Target, a SnoaL-like domain-containing protein from Pseudomonas: MLIADKIALQELNYLYAQYIDFHQVDEWVALFSEDAVLDERPLGFGVHEGRVAIRAYAEMLAASVLHAAHLVPNILVAGVGSDEATGSVLALVEAVTRDQCRMRYQISYEDSYVRQDGEWLFRKRVVRSTVPPEIMRAGSIC

Starting binder, an antibody Fv: VH: EVQLQQSGPELVKPGASVKISCKTSGYSNIIAYDYWVKQSLGKSLEWIGGNLVIFNFATYKQFFKGKATLTVDKSSSTAYMELRSLTSEDSAVYYCARMYKYDDDLSAFWGQGTSVTVSS VL: DIVMTQSQKFMSTSVGDRVSVTCKSSQNIRDALAWYQQKPGQSPKALIYSASNRHSGVPDHFTGSGSGTDFTLTISNVQSADLAEYFCQQEYSNVYTFGGGTKLEIK

Here is the predicted structure of the unmutated complex.
């Protein structure tokens, strides 16, 4: 794997965080291949197959989440061929819902990536919580 | 321990609507998925739809779009299903269920069921 | 939608026997399968999740196995209290479909 490919895959992960945190739905969906799978079943948030379903999920998050912060300190990637790679990525995520539930997650991503037309995209991302999430009440709702 | 309590039986006329409630008590965790199941007499369980509690976001099996509306009131820990334009084919027992999923662990709890009878 | 098939609608057995209830999915669902027990006049009770994991309080004579498309619930040393209908459910997609059910009768 070229150093340039490692840097591009790191940037892809940073953009994932930036775009979902700030509800940049068009840009976020564009990070995924046409047939991509975002698998959040380990969190209980379902599986989202293809860009149409991934967009619908991002739009739901934008309607329900006031703001999130995805901190992505560990990005370990490996080539599987010239246009394919895998990743093991960690994130710390804090989110506040619009009805004032504050949550903190320790996240593990297991990824596959594909390069198409010179660009690296998510092909599959499996999202797990490595410990039970913390619910930090900002009011009585949670 | 988690318990789900559903509202009582409903006897209604064709064309009416009904709203069934499902209150969750015990351990409280909003990282949960509430879903609803139809069981006609002598028949299998039929998944209607579900709600991601934290986001109050409902999804439906295609057949039930337009028939059922699912909502959650987080402050009262109560899920609701409204069934509209009732016909005799809607006569069934309706169950609510709550799923808590963390990594490879899953807990599922069921309500006692609510009988809906549609007769003219 | 993922179709779940339980080919045996009825099974008859005796106390102490070993019984296997089968479930087949229309596509690969990995281990994303649950088993439920429904006794007459009662709501469903969760037995197994993720194909092989027993829910808390479920007796150890219930064993789930399989992956991919073919799944089995095994009831060893059947008890009279095991008179029930057994349903599989896939947990793979966001539309959680059930199998048609298998009614176990105890002689």
């Amino acid at each position: 794997m070229l150093i340039a490919d490692k840097i591009a895959l790191q940037e892809l992960n940073y953009l994932y965080a930036q775009y979902i945190d700030f509800h940049q739905v068009d840009e976020w969906v564009a990070l995924f291949s046409e047939d991509a799978v975002l698998d959040e079943r380990p969190l209980g948030f379902g599986v989202h197959e293809g860009r149409v379903a991934i967009r619908a999920y991002a739009e739901m998050l934008a309607a329900s989440v006031l703001h999130a912060a995805h901190l992505v300190p560990n990005i370990l990637v490996a080539g599987v061929g010239s246009d394919e790679a895998t990743g093991s990525v960690l994130a710390l995520v804090e989110a506040v819902t619009r009805d004032q539930c504050r949550m903190r997650y320790q996240i593990s991503y297991e990824d596959s990536y594909v390069r198409q037309d010179g660009e690296w995209l998510f092909r599959k991302r499996v999202v797990r919580s490595t410990v039970p999430p913390e619910i930090m009440r900002a009011g009585s709702i949670c | 321990e988690v318990q789900l309590q559903q509202s009582g039986p409903e006897l209604v006329k064709p064309g009416a609507s009904v709203k069934i409630s499902c209150k969750t008590s015990g351990y409280s965790n909003i990282i949960a998925y509430d879903y609803w199941v139809k069981q006609s007499l002598g028949k299998s369980l039929e998944w209607i739809g579900g709600n991601l509690v934290i986001f109050n976001f409902a999804t439906y099996k295609q057949f039930f779009k337009g028939k059922a509306t699912l909502t959650v009131d987080k402050s009262s820990s109560t899920a609701y299903m409204e069934l509209r334009s009732l016909t005799s084919e809607d006569s069934a027992v309706y169950y609510c269920a709550r799923m808590y999923k963390y990594d490879d662990d899953l807990s599922a709890f069921w309500g006692q069921g609510t009988s809906v009878t549609v007769s003219s | 939608d993922i179709v779940m098939t339980q080919s045996q609608k009825f099974m008859s057995t005796s106390v102490g026997d070993r019984v296997s209830v089968t479930c087949k999915s229309s596509q690969n669902i990995r281990d994303a399968l649950a088993w439920y027990q429904q006794k007459p006049g009662q709501s469903p009770k969760a037995l197994i999740y993720s194909a092989s994991n027993r829910h808390s309080g479920v007796p150890d004579h219930f064993t789930g196995s399989g992956s991919g498309t073919d799944f089995t619930l095994t009831i060893s040393n059947v008890q009279s209290a095991d008179l029930a209908e057994y349903f599989c459910q896939q947990e793979y997609s966001n539309v959680y479909t059930f199998g048609g059910g298998t009614k176990l009768e105890i002689k």

The site includes a mostly nonpolar patch around target F45, M60 and M103, a stretch from S129 to I135, and the charged R41 and R128. Binder residues are marked heavy-chain or light-chain and numbered sequentially along each chain; unmarked residues are the target's. Every structure and change in binding here is computed, not measured.

Heavy-chain I31 in CDR-H1 touches F45 and I135, and light-chain N94 in CDR-L3 hydrogen-bonds to the V47 backbone. Do heavy-chain I31W and light-chain N94A strengthen the hold on the target?

Result: No, predicted binding gets far weaker, with no reliable placement of the binder. Tryptophan may be too bulky, but the mutations cannot be judged separately.

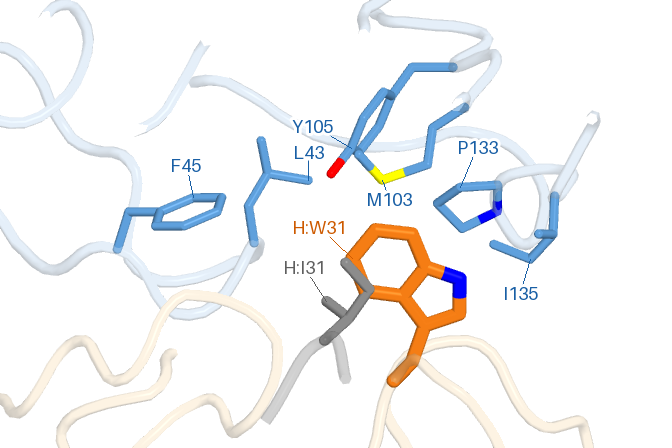
Heavy-chain I31W near F45 and I135, with the old side chain gray, the new one orange and target residues blue. The close-ups each come from a single predicted structure, whose polar contacts are dashed; only those that persist from model to model count as bonds in the text.

Heavy-chain F55 in CDR-H2 lies against F45, M60, L61 and S64. Heavy-chain Y102 in CDR-H3 meets S129, P132 and P133 and hydrogen-bonds to the V131 backbone. Do heavy-chain F55I and Y102M strengthen or weaken the complex?

Result: They greatly weaken the modelled complex, leaving its arrangement uncertain. Losing both broad aromatic faces is a plausible cause.

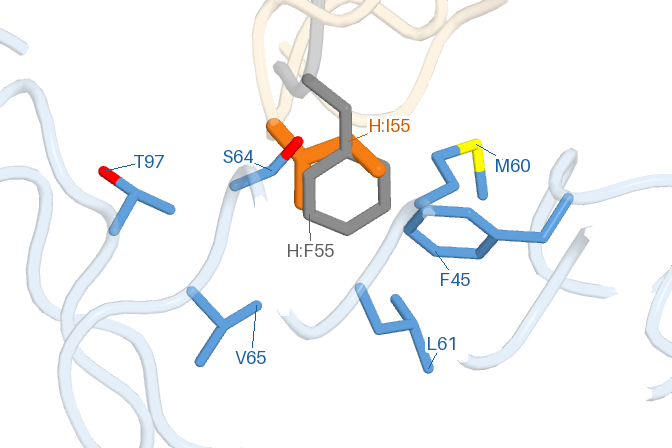
Heavy-chain F55I with F45, M60, L61 and S64.

Heavy-chain I30 in CDR-H1 touches C101 and C142. Any binding penalty from heavy-chain I30L?

Result: None; the prediction is a bonus, and this becomes the running best. The leucine only grazes C101 and I135, but heavy-chain I54 gains C101 and heavy-chain F55 gains T97 and M103. The different branching may let neighboring CDR-H2 settle closer.

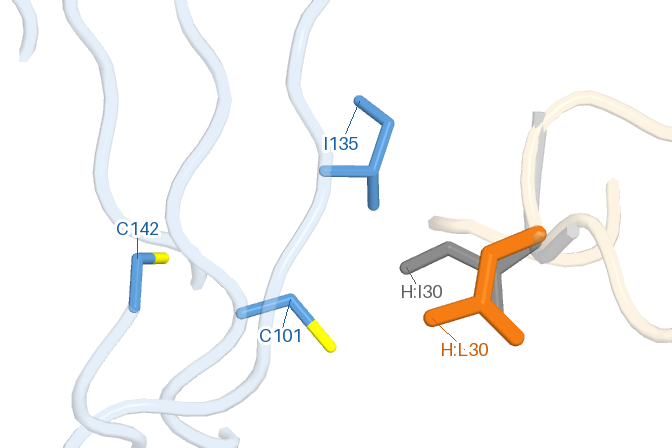
Heavy-chain I30L with C101, I135 and C142.

In CDR-H3, heavy-chain K101 now touches R41, while heavy-chain D103 has a backbone hydrogen bond with P42 and a salt bridge with R128. Light-chain N94 still bonds to V47. Do heavy-chain K101Q and D103Q with light-chain N94S tighten the hold?

Result: No, computed binding is far weaker, and no dependable structure emerges. Removing the aspartate's charge may contribute, though nothing here isolates it.

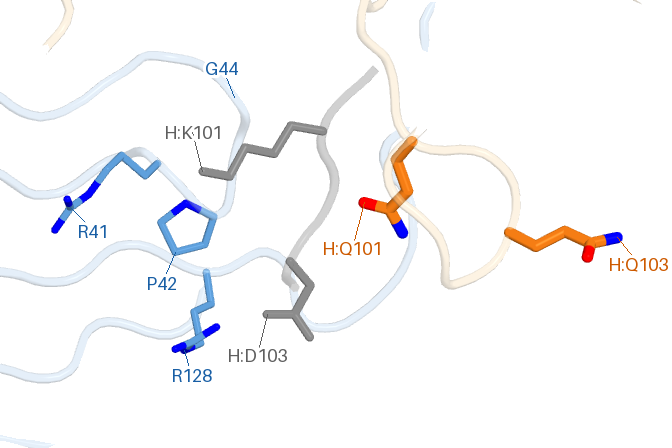
Heavy-chain K101Q and D103Q, laid onto the earlier design's pose, with R41, P42 and R128.

Heavy-chain K101 sits against R41, and light-chain A32 in CDR-L1 has no stable contact. Do heavy-chain K101Q and light-chain A32I strengthen or weaken the complex?

Result: They strengthen the predicted complex, and both carry forward. The glutamine hydrogen-bonds to the R41 backbone, the isoleucine reaches R41 and V47, and light-chain D31 gains a salt bridge with R41. Light-chain Y92 loses its packing with R41, and light-chain N94 its bond to V47. Removing a positive charge beside arginine and adding nonpolar surface could both help.

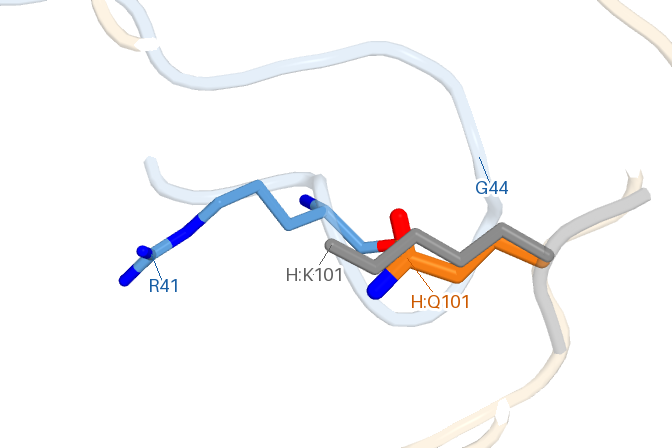
Heavy-chain K101Q with R41 and G44.

Heavy-chain Y102 lies along S129, V131, P132 and P133, hydrogen-bonding to the S129 and V131 backbones. Light-chain R30 in CDR-L1 is near the like-charged K124. Any penalty from heavy-chain Y102Q and light-chain R30Y?

Result: Yes, a large predicted penalty. The glutamine makes no lasting contact, and the new tyrosine only brushes D35 and K124. Losing the ring against the prolines probably outweighs any relief of charge repulsion.

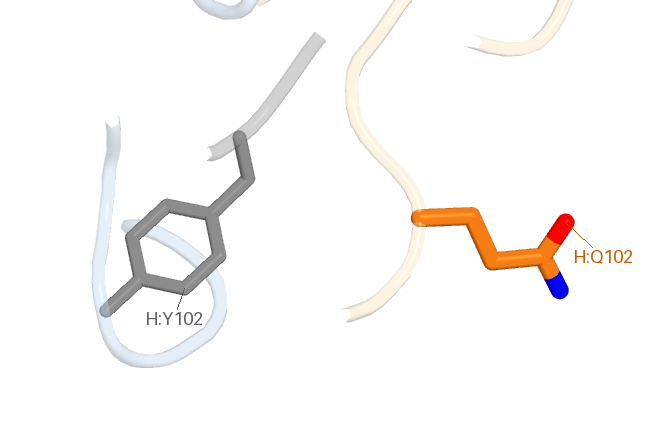
Heavy-chain Y102Q, with the old binder laid onto the new pose and no target residue close enough to draw.

Heavy-chain I54 touches F45, C101 and M103, and heavy-chain F55 spans F45, M60, L61, S64, V65, T97 and M103. Light-chain N94 now has no regular partner. Do heavy-chain I54V and F55Q with light-chain N94L strengthen the hold?

Result: No, predicted binding drops sharply, and the binder cannot be placed with confidence. A polar amide seems ill suited to this greasy patch, although the other mutations may share the blame.

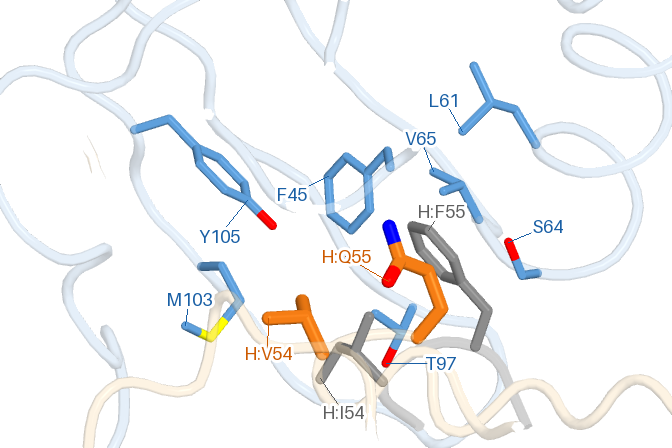
Heavy-chain F55Q and I54V with F45, L61, V65 and M103.

Heavy-chain D103 still engages the P42 backbone and R128. Does heavy-chain D103Q alone strengthen or weaken the complex?

Result: It greatly weakens the computed complex. The glutamine keeps neither contact, and heavy-chain Q101 loses R41. In this version of the loop, the salt bridge may hold CDR-H3 in position.

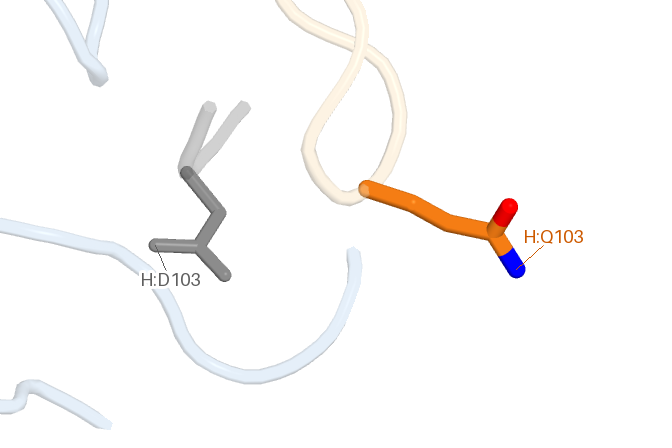
Heavy-chain D103Q, with the old binder laid onto the new pose and no target residue close enough to draw.

Heavy-chain Y102 retains its packing and hydrogen bonds along S129 to P133. Any penalty from heavy-chain Y102W?

Result: Yes, a penalty is predicted. Tryptophan reaches only P132 and P133 and lacks the tyrosine's hydrogen bonds. Heavy-chain Q101 loses R41 and heavy-chain D103 loses P42, suggesting that the larger ring displaces the loop when its neighbors are unchanged.

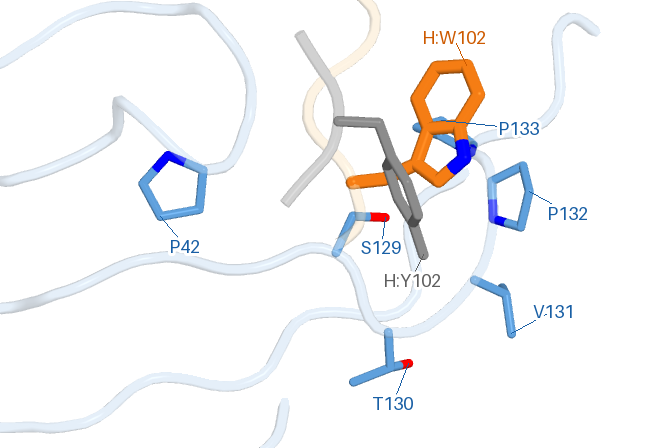
Heavy-chain Y102W with P42, S129, V131, P132 and P133.

Heavy-chain Y102 covers that same stretch, heavy-chain D103 holds P42 and R128, and heavy-chain L106, also in CDR-H3, has no steady partner. Do heavy-chain Y102W, D103Q and L106Q together strengthen the hold?

Result: Yes, predicted binding strengthens, and all three enter the running best. Tryptophan covers S129, V131, P132 and P133. Heavy-chain Q103 keeps the P42 backbone bond and adds a hydrogen bond to the S129 backbone, while heavy-chain Q101 gains G44 but loses its bond to R41. Heavy-chain Q106 stays off the target. Two mutations that hurt singly thus belong to a favorable set, perhaps because the loop reseats as a unit; the share of heavy-chain L106Q is unknown.

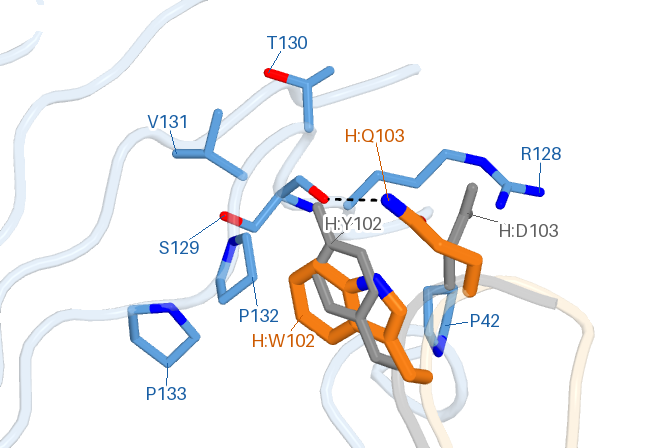
Heavy-chain Y102W and D103Q with P42, R128, S129, V131 and P133.

Heavy-chain F55 fills the patch around F45, M60 and M103, while light-chain E91 in CDR-L3 makes no consistent contact. Do heavy-chain F55W and light-chain E91Q strengthen or weaken the complex?

Result: They weaken it in the model. Tryptophan keeps the same partners and adds a backbone hydrogen bond to S64, light-chain Q91 stays out of contact, and heavy-chain L30 loses C142. These small shifts do not clearly explain the decline.

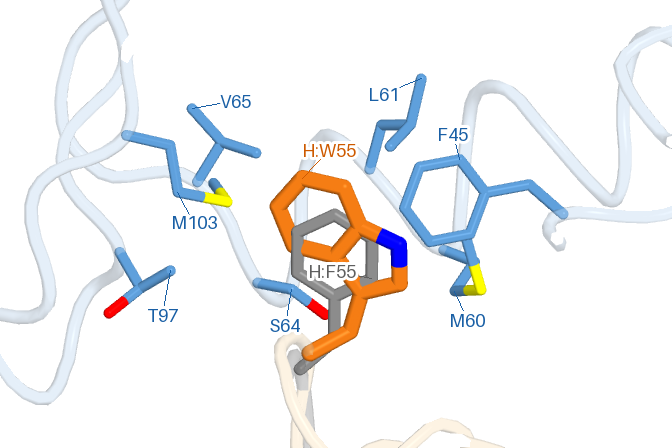
Heavy-chain F55W with F45, M60, S64 and M103.

Beside heavy-chain F55 and its patch, heavy-chain F57 rests on M60. Any penalty from heavy-chain F55W and F57Y?

Result: Yes, a computed penalty. Tyrosine keeps M60 and tryptophan bonds to S64, but the tryptophan misses M103 and heavy-chain L52 loses F45. The bigger ring may disturb the fit of CDR-H2.

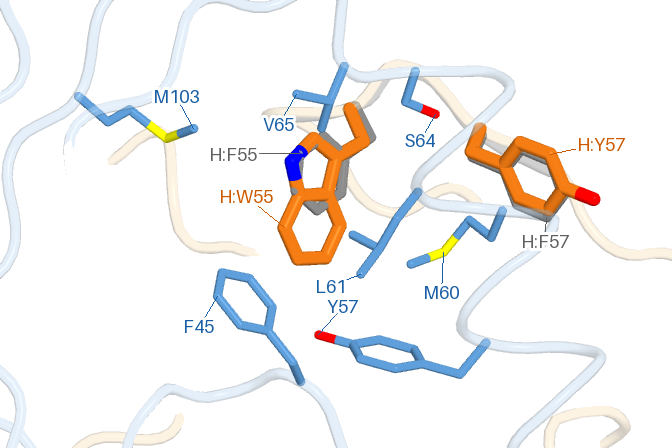
Heavy-chain F55W and F57Y with F45, M60, S64 and M103.

Heavy-chain L52 in CDR-H2 shares F45 with heavy-chain F55. Do heavy-chain L52V and F55W strengthen the hold?

Result: No, expected binding gets weaker. Valine touches F45 and M60, and tryptophan covers the whole patch and bonds to S64. The contacts do not account for the loss, though heavy-chain F55W is a recurring suspect.

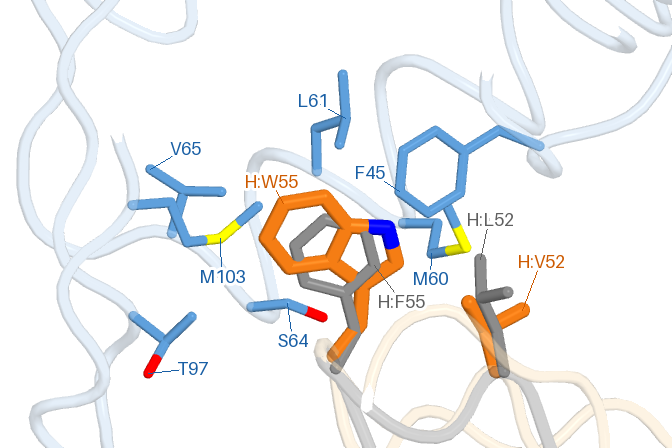
Heavy-chain F55W and L52V with F45, M60, L61 and M103.

Heavy-chain I31 touches F45 and I135, heavy-chain D34 has no stable target contact, and heavy-chain F57 meets M60. Do heavy-chain I31N, D34I and F57Y strengthen or weaken the complex?

Result: They weaken the predicted complex severely. Asparagine leaves F45 and touches P133 and I135, the new isoleucine finds no partner, and tyrosine keeps M60. Heavy-chain W102 loses P133 and heavy-chain Q103 loses S129. A polar residue amid nonpolar ones may be costly, as may an indirect effect of replacing the aspartate.

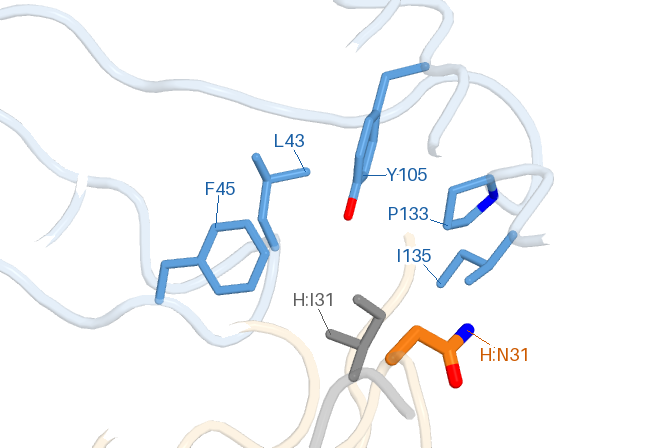
Heavy-chain I31N with F45, P133 and I135.

Heavy-chain Y33 in CDR-H1 has no lasting contact, heavy-chain F55 occupies its patch, and heavy-chain F57 touches M60. Any penalty from heavy-chain Y33E, F55W and F57Y?

Result: Yes, the model gives a penalty. Glutamate engages nothing and the new tyrosine adds A63, while tryptophan bonds to S64 but misses V65 and M103. Every candidate with heavy-chain F55W falls short, suggesting that phenylalanine fits better, though the mutation is never tested alone.

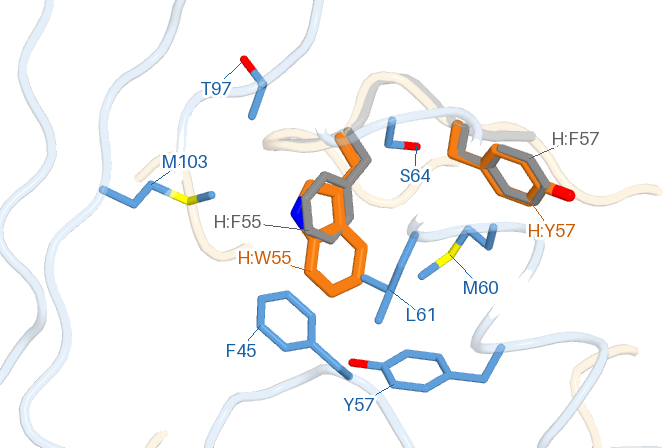
Heavy-chain F55W and F57Y with F45, M60, S64 and M103.

Heavy-chain I54 nestles among F45, C101 and M103, and heavy-chain F57 lies on M60. Do heavy-chain I54F and F57L strengthen the hold?

Result: No, predicted binding is far weaker, with no trustworthy arrangement. Crowding from the new ring or loss of the old one could be responsible.

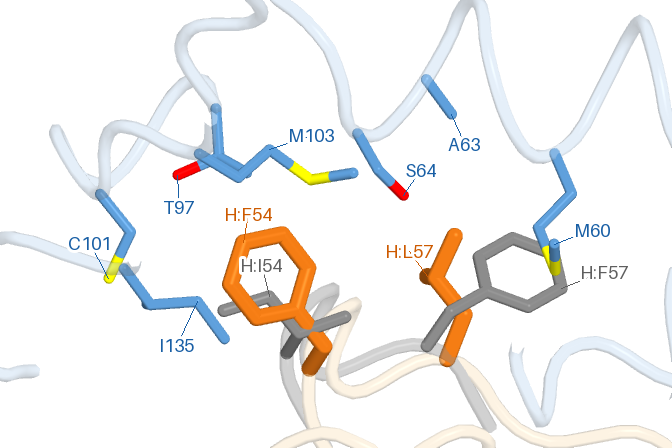
Heavy-chain I54F and F57L with M60, C101 and M103.

The best design overall carries heavy-chain I30L, K101Q, Y102W, D103Q and L106Q with light-chain A32I. Its interface is modelled with confidence, and it is predicted to bind far better than the start.

Final sequence: VH: EVQLQQSGPELVKPGASVKISCKTSGYSNLIAYDYWVKQSLGKSLEWIGGNLVIFNFATYKQFFKGKATLTVDKSSSTAYMELRSLTSEDSAVYYCARMYQWQDDQSAFWGQGTSVTVSS VL: DIVMTQSQKFMSTSVGDRVSVTCKSSQNIRDILAWYQQKPGQSPKALIYSASNRHSGVPDHFTGSGSGTDFTLTISNVQSADLAEYFCQQEYSNVYTFGGGTKLEIK

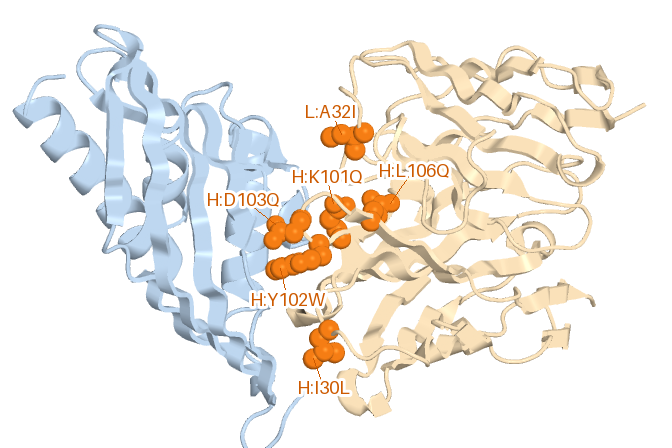
The final complex, with the target pale blue, the binder pale orange and side chains that differ from the start as orange spheres.

Against this target, the predictions favor closely fitted nonpolar side chains around F45: heavy-chain L30, I31, L52, I54 and F57, with heavy-chain F55 at the center. Along S129 to P133 they favor an aromatic at heavy-chain 102, with tryptophan preferred only in the company of heavy-chain Q103 and Q106. Around R41 they favor neutral heavy-chain Q101 together with nonpolar light-chain I32. In the final model, salt bridges join light-chain D31 to R41, heavy-chain D104 to R128 and heavy-chain K74 to D99, though none of these binder residues is varied.

The predictions disfavor candidates that put polar residues at heavy-chain 31 or 55, enlarge heavy-chain 31, 54 or 55, or remove the ring at heavy-chain 102, although that evidence comes from combined mutations. They also disfavor making heavy-chain Y102W or D103Q alone, so neighboring CDR-H3 residues are best judged together.